# A nanobody against an acyl carrier protein

A glutamate projects from a helix of the acyl carrier protein from Ruminococcus, with exposed leucine and isoleucine side chains toward one end of that helix and an acidic loop beyond the other. This mixed surface is the target for a nanobody (VHH). All structures and outcomes here are computed, not measured, and each effect rests on how a structure prediction rates the interface.

Target sequence: MKVDIERVIEIIREELCVDDDVEINGDTKLRQELEMDSLDTISLISALEDEYDINEELNYTDLITVNDIVDVIKQYV

Starting nanobody: EVQLQESGGGLVQAGGSLRLSCAASGSIDSNNTNGWYRQAPGKQREVVAVIFASGWALYVDSVKGRFTISRDNAKNTVYLQMNSLKPEDTAVYYCNVFYRSRGRNFEWGKGTLVTVSS

Structure prediction before any mutation:
């Protein structure tokens, strides 16, 4: 299954409630630029599991940028 | 509307065990994400354990190997088995449920106090 960064960005924008006028790209930092907190993290992980049918532990603690999310998801598709 | 009721808290000596329960009432879909959080005096509420809809579980490092989250969907109940308790585990423990059917919905229990004496 191909991991589409634009779809990942859609999921991030929805789960973190990011305004449409805020730019998100592969280098965007989740905590520093999008202010992701612990509840946001749970919401995002849950959404990614649903989207990509992930049934095992994600290594999310090292997720700093959007590209990191894409790279991790590629391991499970 | 979902209501959550925690039970099983109390006073226990270090090295002891407790099992917390979180019963859900009201209309709730199965396969939700459930969690246990805790708040010690003067500290922010922190995640302890989460069990995702897929069934895998996430733990904060300080409790790995000692705590186990589990879920009984038939009873709408989530458990936290706490073994090898330390005084640092003393806190009010909250359960929650997360679902996305109408945006981001976190419903919280009222909390149960766990006190671990040395």
């Amino acid at each position: 299954m191909k991991v589409d960064i634009e779809r990942v960005i859609e999921i991030i924008r929805e789960e973190l409630c990011v305004d449409d006028d805020v730019e998100i790209n592969g280098d965007t930092k989740l905590r520093q630029e999008l202010e992701m907190d612990s509840l946001d993290t749970i919401s995002l992980i849950s959404a990614l599991e649903d989207e990509y049918d992930i049934n095992e532990e994600l290594n999310y603690t090292d997720l700093i940028t959007v590209n990191d999310i894409v790279d991790v998801i590629k391991q499970y598709v | 509307e979902v209501q959550l009721q925690e039970s099983g808290g109390g006073l226990v000596q270090a090295g002891g065990s407790l099992r917390l329960s979180c019963a859900a009432s009201g209309s709730i879909d199965s396969n939700n994400t459930n969690g246990w959080y805790r708040q010690a005096p003067g500290k922010q509420r922190e995640v302890v354990a989460v069990i995702f809809a897929s069934g895998w579980a996430l733990y904060v490092d300080s409790v790995k190997g000692r705590f186990t989250i589990s879920r009984d969907n038939a009873k709408n109940t989530v458990y936290l088995q706490m073994n090898s308790l330390k005084p640092e585990d003393t806190a009010v423990y909250y359960c929650n449920v997360f679902y996305r059917s109408r945006g981001r919905n976190f419903e919280w229990g009222k909390g149960t106090l766990v006190t671990v004496s040395s």

Residues are numbered sequentially along each chain, not by an antibody scheme. At the start, the nanobody's CDR2 lies against target Ile42, Ile45, Glu49 and the segment from Asn55 to Tyr60. CDR3 arginines pair with target Glu15, Asp40 and Asp50, while aromatic side chains cover target Leu39. Each round modifies the template, meaning the best design so far, and is compared with it.

## Round 1: S54R

Under S54R, predicted affinity for the target goes up. Ser54 in CDR2 hydrogen-bonds to target Glu49 and touches target Asn55. Arginine holds Glu49 through its backbone and forms a salt bridge with target Asp53. Elsewhere, binder Lys64 pairs with target Glu57. A long cationic side chain plausibly suits this acidic edge, and the variant becomes the template.

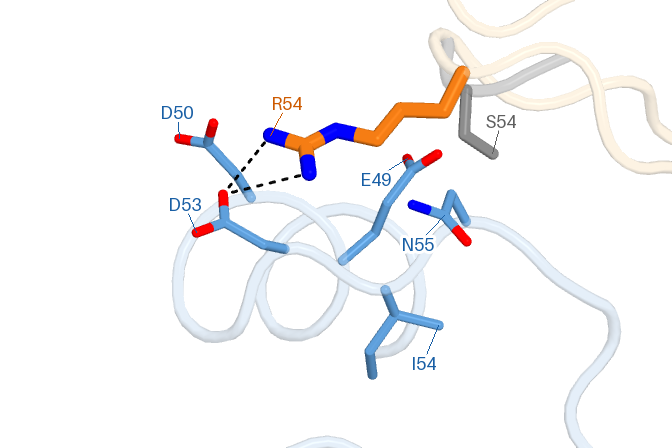
S54R, with the old side chain in gray, the new one in orange, and target Glu49, Asp50, Asp53, Ile54 and Asn55 in blue. In every panel, a dashed line is a polar contact in that particular model; the description keeps to bonds found in a majority of the models.

## Round 2: V50Q

Against the template, V50Q likely loses on binding. Val50 in CDR2 rests on target Ile42, and glutamine keeps that contact. The difference may be chemical: a polar amide gains no hydrogen bond from a hydrocarbon neighbor to repay the water it sheds. Valine stays.

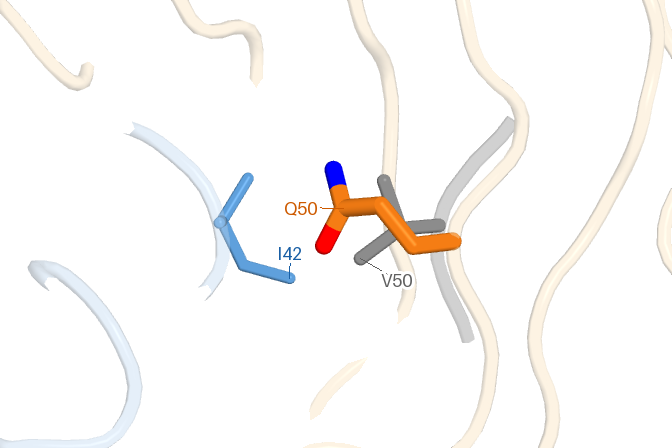
V50Q beside target Ile42.

## Round 3: F52L + L58Y

F52L + L58Y is predicted to be a much worse binder. In the template's CDR2, Phe52 spans target Ile42, Ile45 and Ser46, and binder Leu58 meets target Tyr60. The variant has no reliable placement on the target, so its contacts cannot be read. Removing one ring and adding another may spoil the fit, but the effects cannot be separated, and neither substitution is kept.

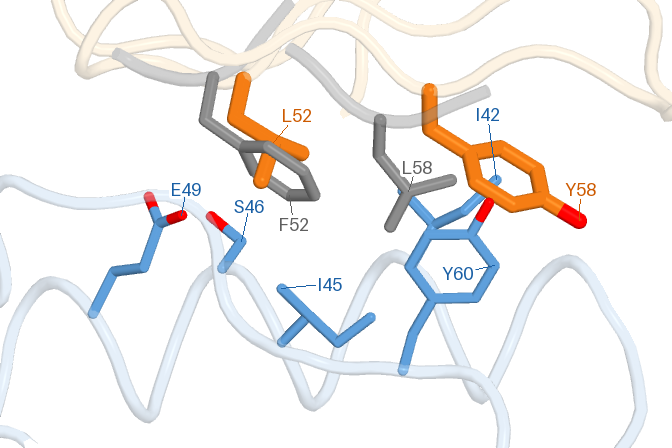
F52L + L58Y with target Ile42, Ile45, Ser46, Glu49 and Tyr60.

## Round 4: L58Q

The L58Q variant's computed affinity decreases. Like the leucine it replaces in CDR2, glutamine touches target Tyr60, and it adds hydrogen bonds to target Glu57 and the backbone of target Leu58. However, binder Lys64 loses its salt bridge and binder Phe52 leaves target Ser46. The new bonds apparently do not make up for these shifts and the loss of a nonpolar side chain, so leucine remains.

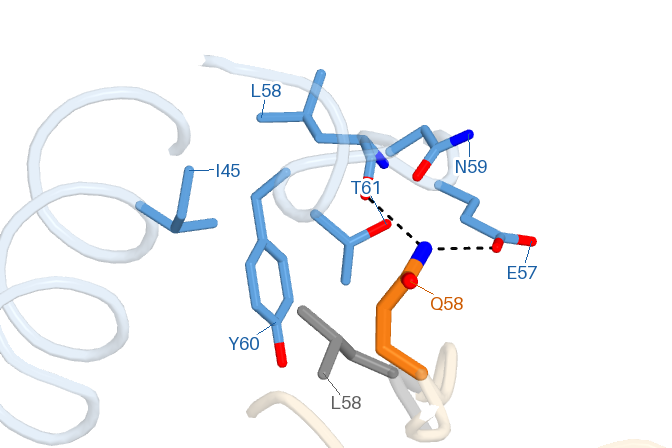
L58Q near target Glu57, Leu58, Asn59 and Tyr60.

## Round 5: A53G

Against the target, the A53G variant is predicted to perform worse than the template. Ala53 in CDR2 only grazes target Glu49, as does glycine, so the contacts do not explain the decline. Glycine's extra freedom may loosen the loop. Alanine is retained.

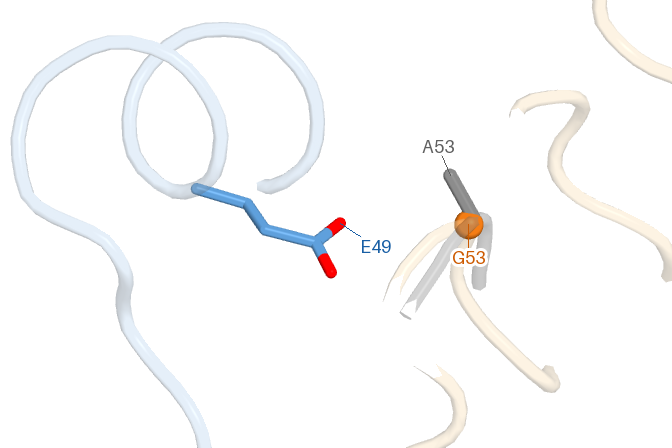
A53G next to target Glu49.

## Round 6: F98W + R102L

Under F98W + R102L, expected affinity falls sharply. Both positions are in CDR3, where Phe98 lies on target Ser43 and Ser46 and Arg102 has no consistent partner. No dependable complex emerges for the variant. The larger indole may crowd the helix, or the lost positive charge may matter near an acidic protein. The template is unchanged.

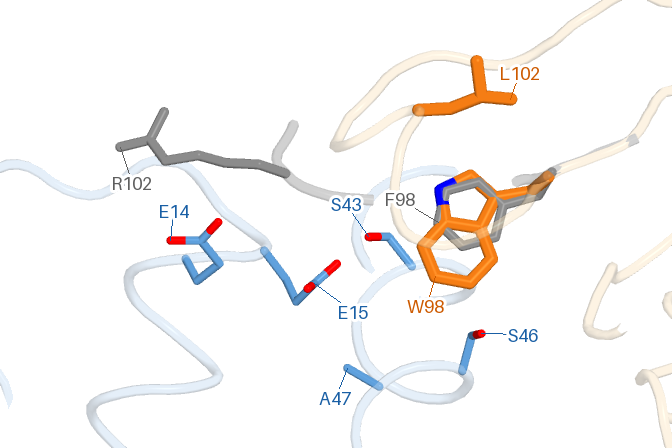
F98W + R102L laid onto the earlier design's pose, with target Glu14, Glu15, Ser43, Ser46 and Ala47.

## Round 7: W56Y

W56Y likely loses to the template on binding. Trp56 in CDR2 hydrogen-bonds to target Glu49 and contacts target Ile45 and Asn55 through Leu58. Tyrosine still touches Glu49 and much of that segment, but gives up the hydrogen bond and the contacts with Ile45 and Leu58. Salt bridges from binder Lys64 to target Glu57 and binder Arg100 to target Glu15 also disappear. The phenol seems to keep much of the bulk without the bond to Glu49, and it is not adopted.

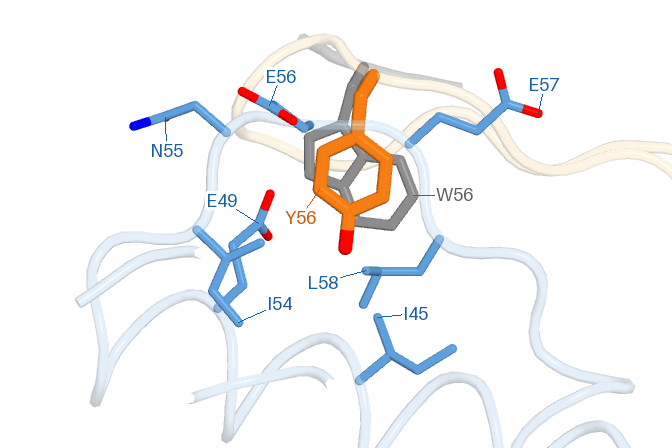
W56Y with target Ile45, Glu49 and Ile54 through Leu58.

## Round 8: F52V + F106Y

F52V + F106Y is probably a far weaker binder, by prediction. Phe52 in CDR2 covers target Ile42, Ile45 and Ser46, while Phe106 in CDR3 covers target Leu39. The variant's position on the target is too uncertain to interpret. Valine shortens one nonpolar side chain and tyrosine adds a hydroxyl to the other, and either could be costly. Both phenylalanines stay.

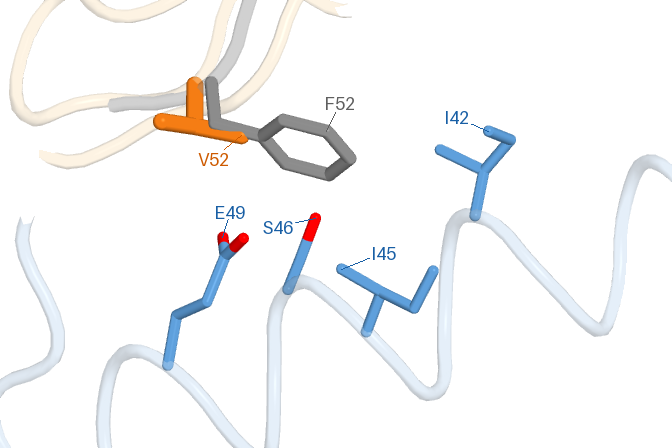
F52V with target Ile42, Ile45, Ser46 and Glu49.

## Round 9: F98K

The F98K variant's predicted affinity is roughly maintained. Phe98 in CDR3 touches target Ser43 and Ser46. Lysine keeps Ser43 and forms a salt bridge with target Glu15, but binder Arg100 loses its own bridge to Glu15, along with its packing against target Ser46 and Ala47. One cation seems simply to replace another. With no clear gain, the template keeps phenylalanine.

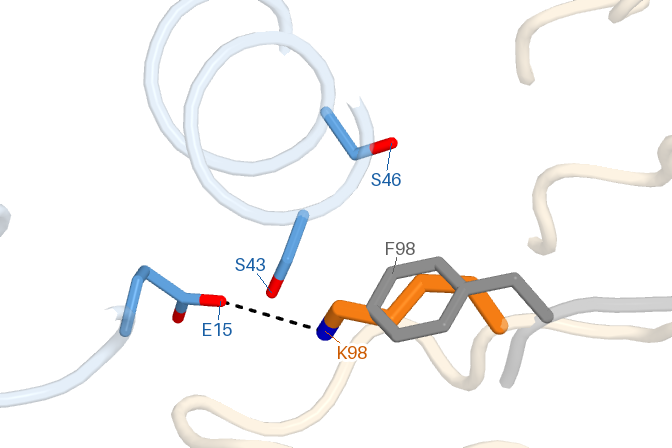
F98K with target Glu15, Ser43 and Ser46.

## Round 10: W56T

Against the target, the W56T variant is predicted to perform far better than the template. The CDR2 tryptophan spreads over target Ile45 and Asn55 through Leu58 while bonding to target Glu49. Threonine retains only the Leu58 packing, but hydrogen-bonds to Glu49 through both side chain and backbone, and also to the backbone of target Ile54. In the framework, binder Tyr37 gains contact with target Ser38 and Ile42, and binder Val47 with Ser38.

A small hydroxyl-bearing residue apparently lets the nanobody settle closer while satisfying Glu49, which the bulky tyrosine of round 7 does not achieve. The substitution joins S54R in the template.

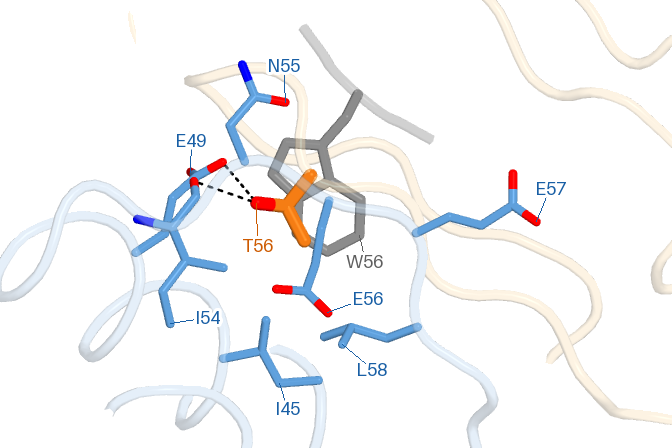
W56T with target Ile45, Glu49 and Ile54 through Leu58.

## Round 11: S101G

Under S101G, modelled affinity drops steeply. Ser101 in CDR3 makes no lasting contact with the target, yet the glycine variant has no trustworthy binding pose. Contacts offer no explanation, though added flexibility could unsettle the neighboring binder Arg100. Serine is kept.

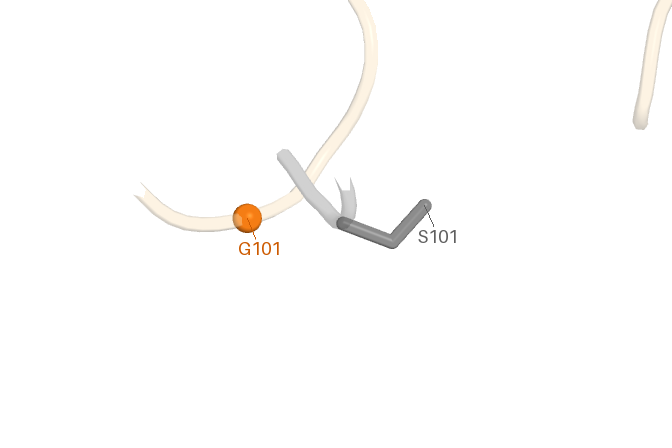
S101G laid onto the earlier design's pose, with no target residue close enough to be drawn.

## Round 12: G55L + Y59N

Against the template, G55L + Y59N likely loses heavily on binding. In CDR2, the Gly55 backbone bonds to target Glu49. Binder Tyr59 lies on target Glu57 and pairs, backbone to backbone, with target Leu58 and Tyr60. The variant cannot be placed with confidence. Leucine may strain a turn suited to glycine, and asparagine is a poorer strand former than tyrosine, but neither is tested alone. Both are discarded.

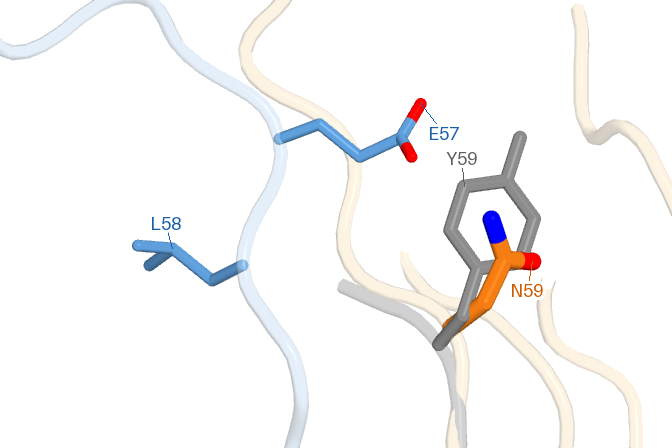
Y59N laid onto the earlier design's pose, beside target Glu57 and Leu58.

## Round 13: F52T + L58F

F52T + L58F is expected to bind much more weakly. In CDR2, Phe52 lies over target Ile42, Ile45 and Ser46, and binder Leu58 now nestles against target Ile45, Leu58, Asn59 and Tyr60. The variant yields no credible pose. Threonine offers less nonpolar surface and phenylalanine needs more room, though this pair cannot show which matters. The template stands.

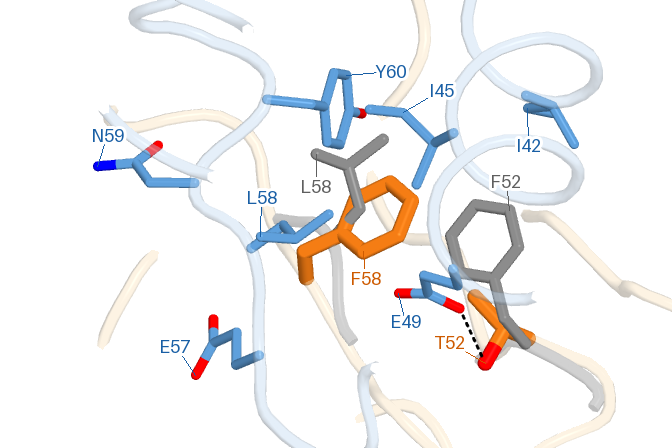
F52T + L58F with target Ile42, Ile45, Glu49 and Glu57 through Tyr60.

## Round 14: N31D + A57T

The N31D + A57T variant's computed affinity increases. Position 31 in CDR1 has no stable target contact as either asparagine or aspartate. At position 57 in CDR2, threonine preserves alanine's backbone hydrogen bonds to target Glu56 and Leu58. Binder Phe98 loses touch with target Ser43, and the contacts do not account for the gain. Threonine's preference for strands could steady the backbone pairing, but credit belongs only to the pair. Both enter the template.

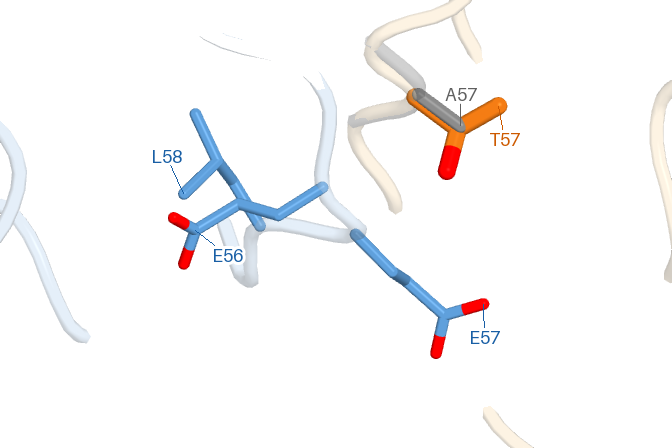
A57T alongside target Glu56, Glu57 and Leu58.

## Round 15: L58F

Against the target, the L58F variant is predicted to perform far worse than the template. The CDR2 leucine fits among target Ile45, Leu58, Asn59 and Tyr60, whereas phenylalanine touches only target Tyr60 and Thr61. Framework Tyr37 also loses its hold on target Ser38 and Ile42. The ring seems too large for the recess and may lever the nanobody away from the helix. Leucine stays.

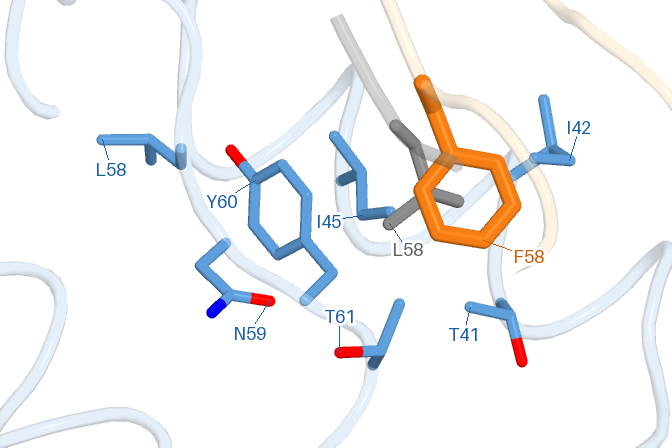
L58F among target Ile45, Leu58, Asn59, Tyr60 and Thr61.

## Round 16: F52M

Under F52M, predicted affinity goes down markedly. Methionine keeps the CDR2 phenylalanine's contacts with target Ile42 and Ile45 but not Ser46. Binder Leu58 slips off target Ile45 and Asn59, and binder Phe98 shifts from target Ser46 to Ser43. A flexible chain appears unable to support the surrounding packing as a flat ring does, which is consistent with the paired losses in rounds 3, 8 and 13. Phenylalanine is retained.

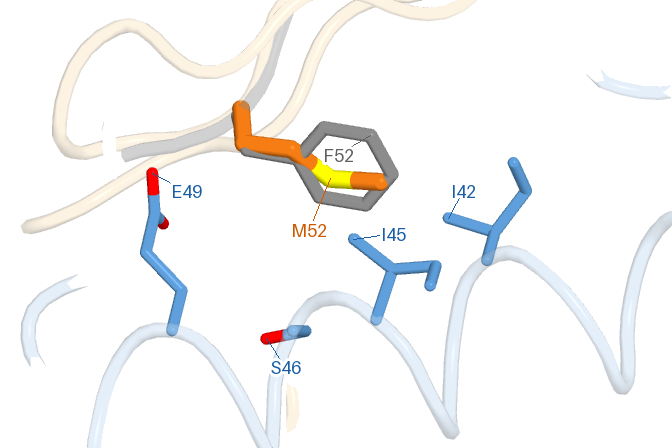
F52M with target Ile42, Ile45, Ser46 and Glu49.

## The resulting design

The best design overall comes from round 14 and carries N31D + S54R + W56T + A57T. It is predicted to bind far better than the starting nanobody, with a confidently modelled interface.

Final nanobody: EVQLQESGGGLVQAGGSLRLSCAASGSIDSDNTNGWYRQAPGKQREVVAVIFARGTTLYVDSVKGRFTISRDNAKNTVYLQMNSLKPEDTAVYYCNVFYRSRGRNFEWGKGTLVTVSS

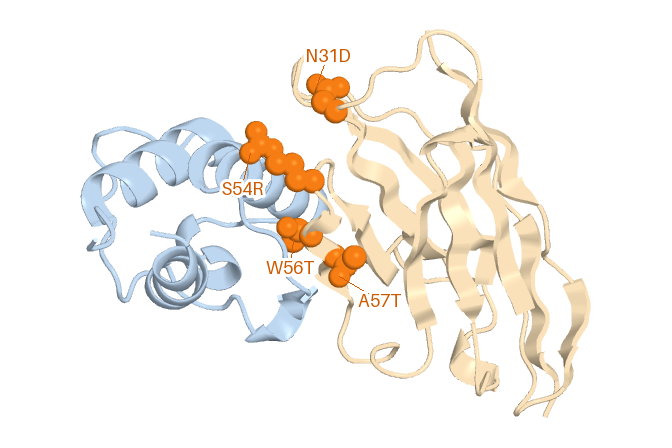
The whole final complex, with the target in pale blue, the binder in pale orange and side chains that differ from the start as orange spheres.

## What the target wants from a binder

The predictions favor a CDR2 turn closely wrapped around target Glu49. The backbone of binder residues 53 to 56 bonds to it, assisted by a small hydroxyl-bearing side chain at 56. Arginine at 54 reaches target Asp50 and Asp53, and binder residues 57 and 59 pair with the target's backbone at Glu56, Leu58 and Tyr60.

Over target Ile42 and Ile45, they favor nonpolar side chains of well-matched shape: valine at binder position 50, phenylalanine at 52 and leucine at 58. Binder Tyr37, Phe106 and Trp108 cover target Leu39, while binder Arg100 and Arg104 pair with target Glu15 and Asp40, although none of these is varied alone. Position 98 tolerates lysine without predicted benefit.

The predictions argue against glutamine at binder positions 50 or 58, large rings at 56 or 58, and removal of the ring at 52. They also disfavor glycine at 53 or 101, even though those side chains have little or no direct contact with the target.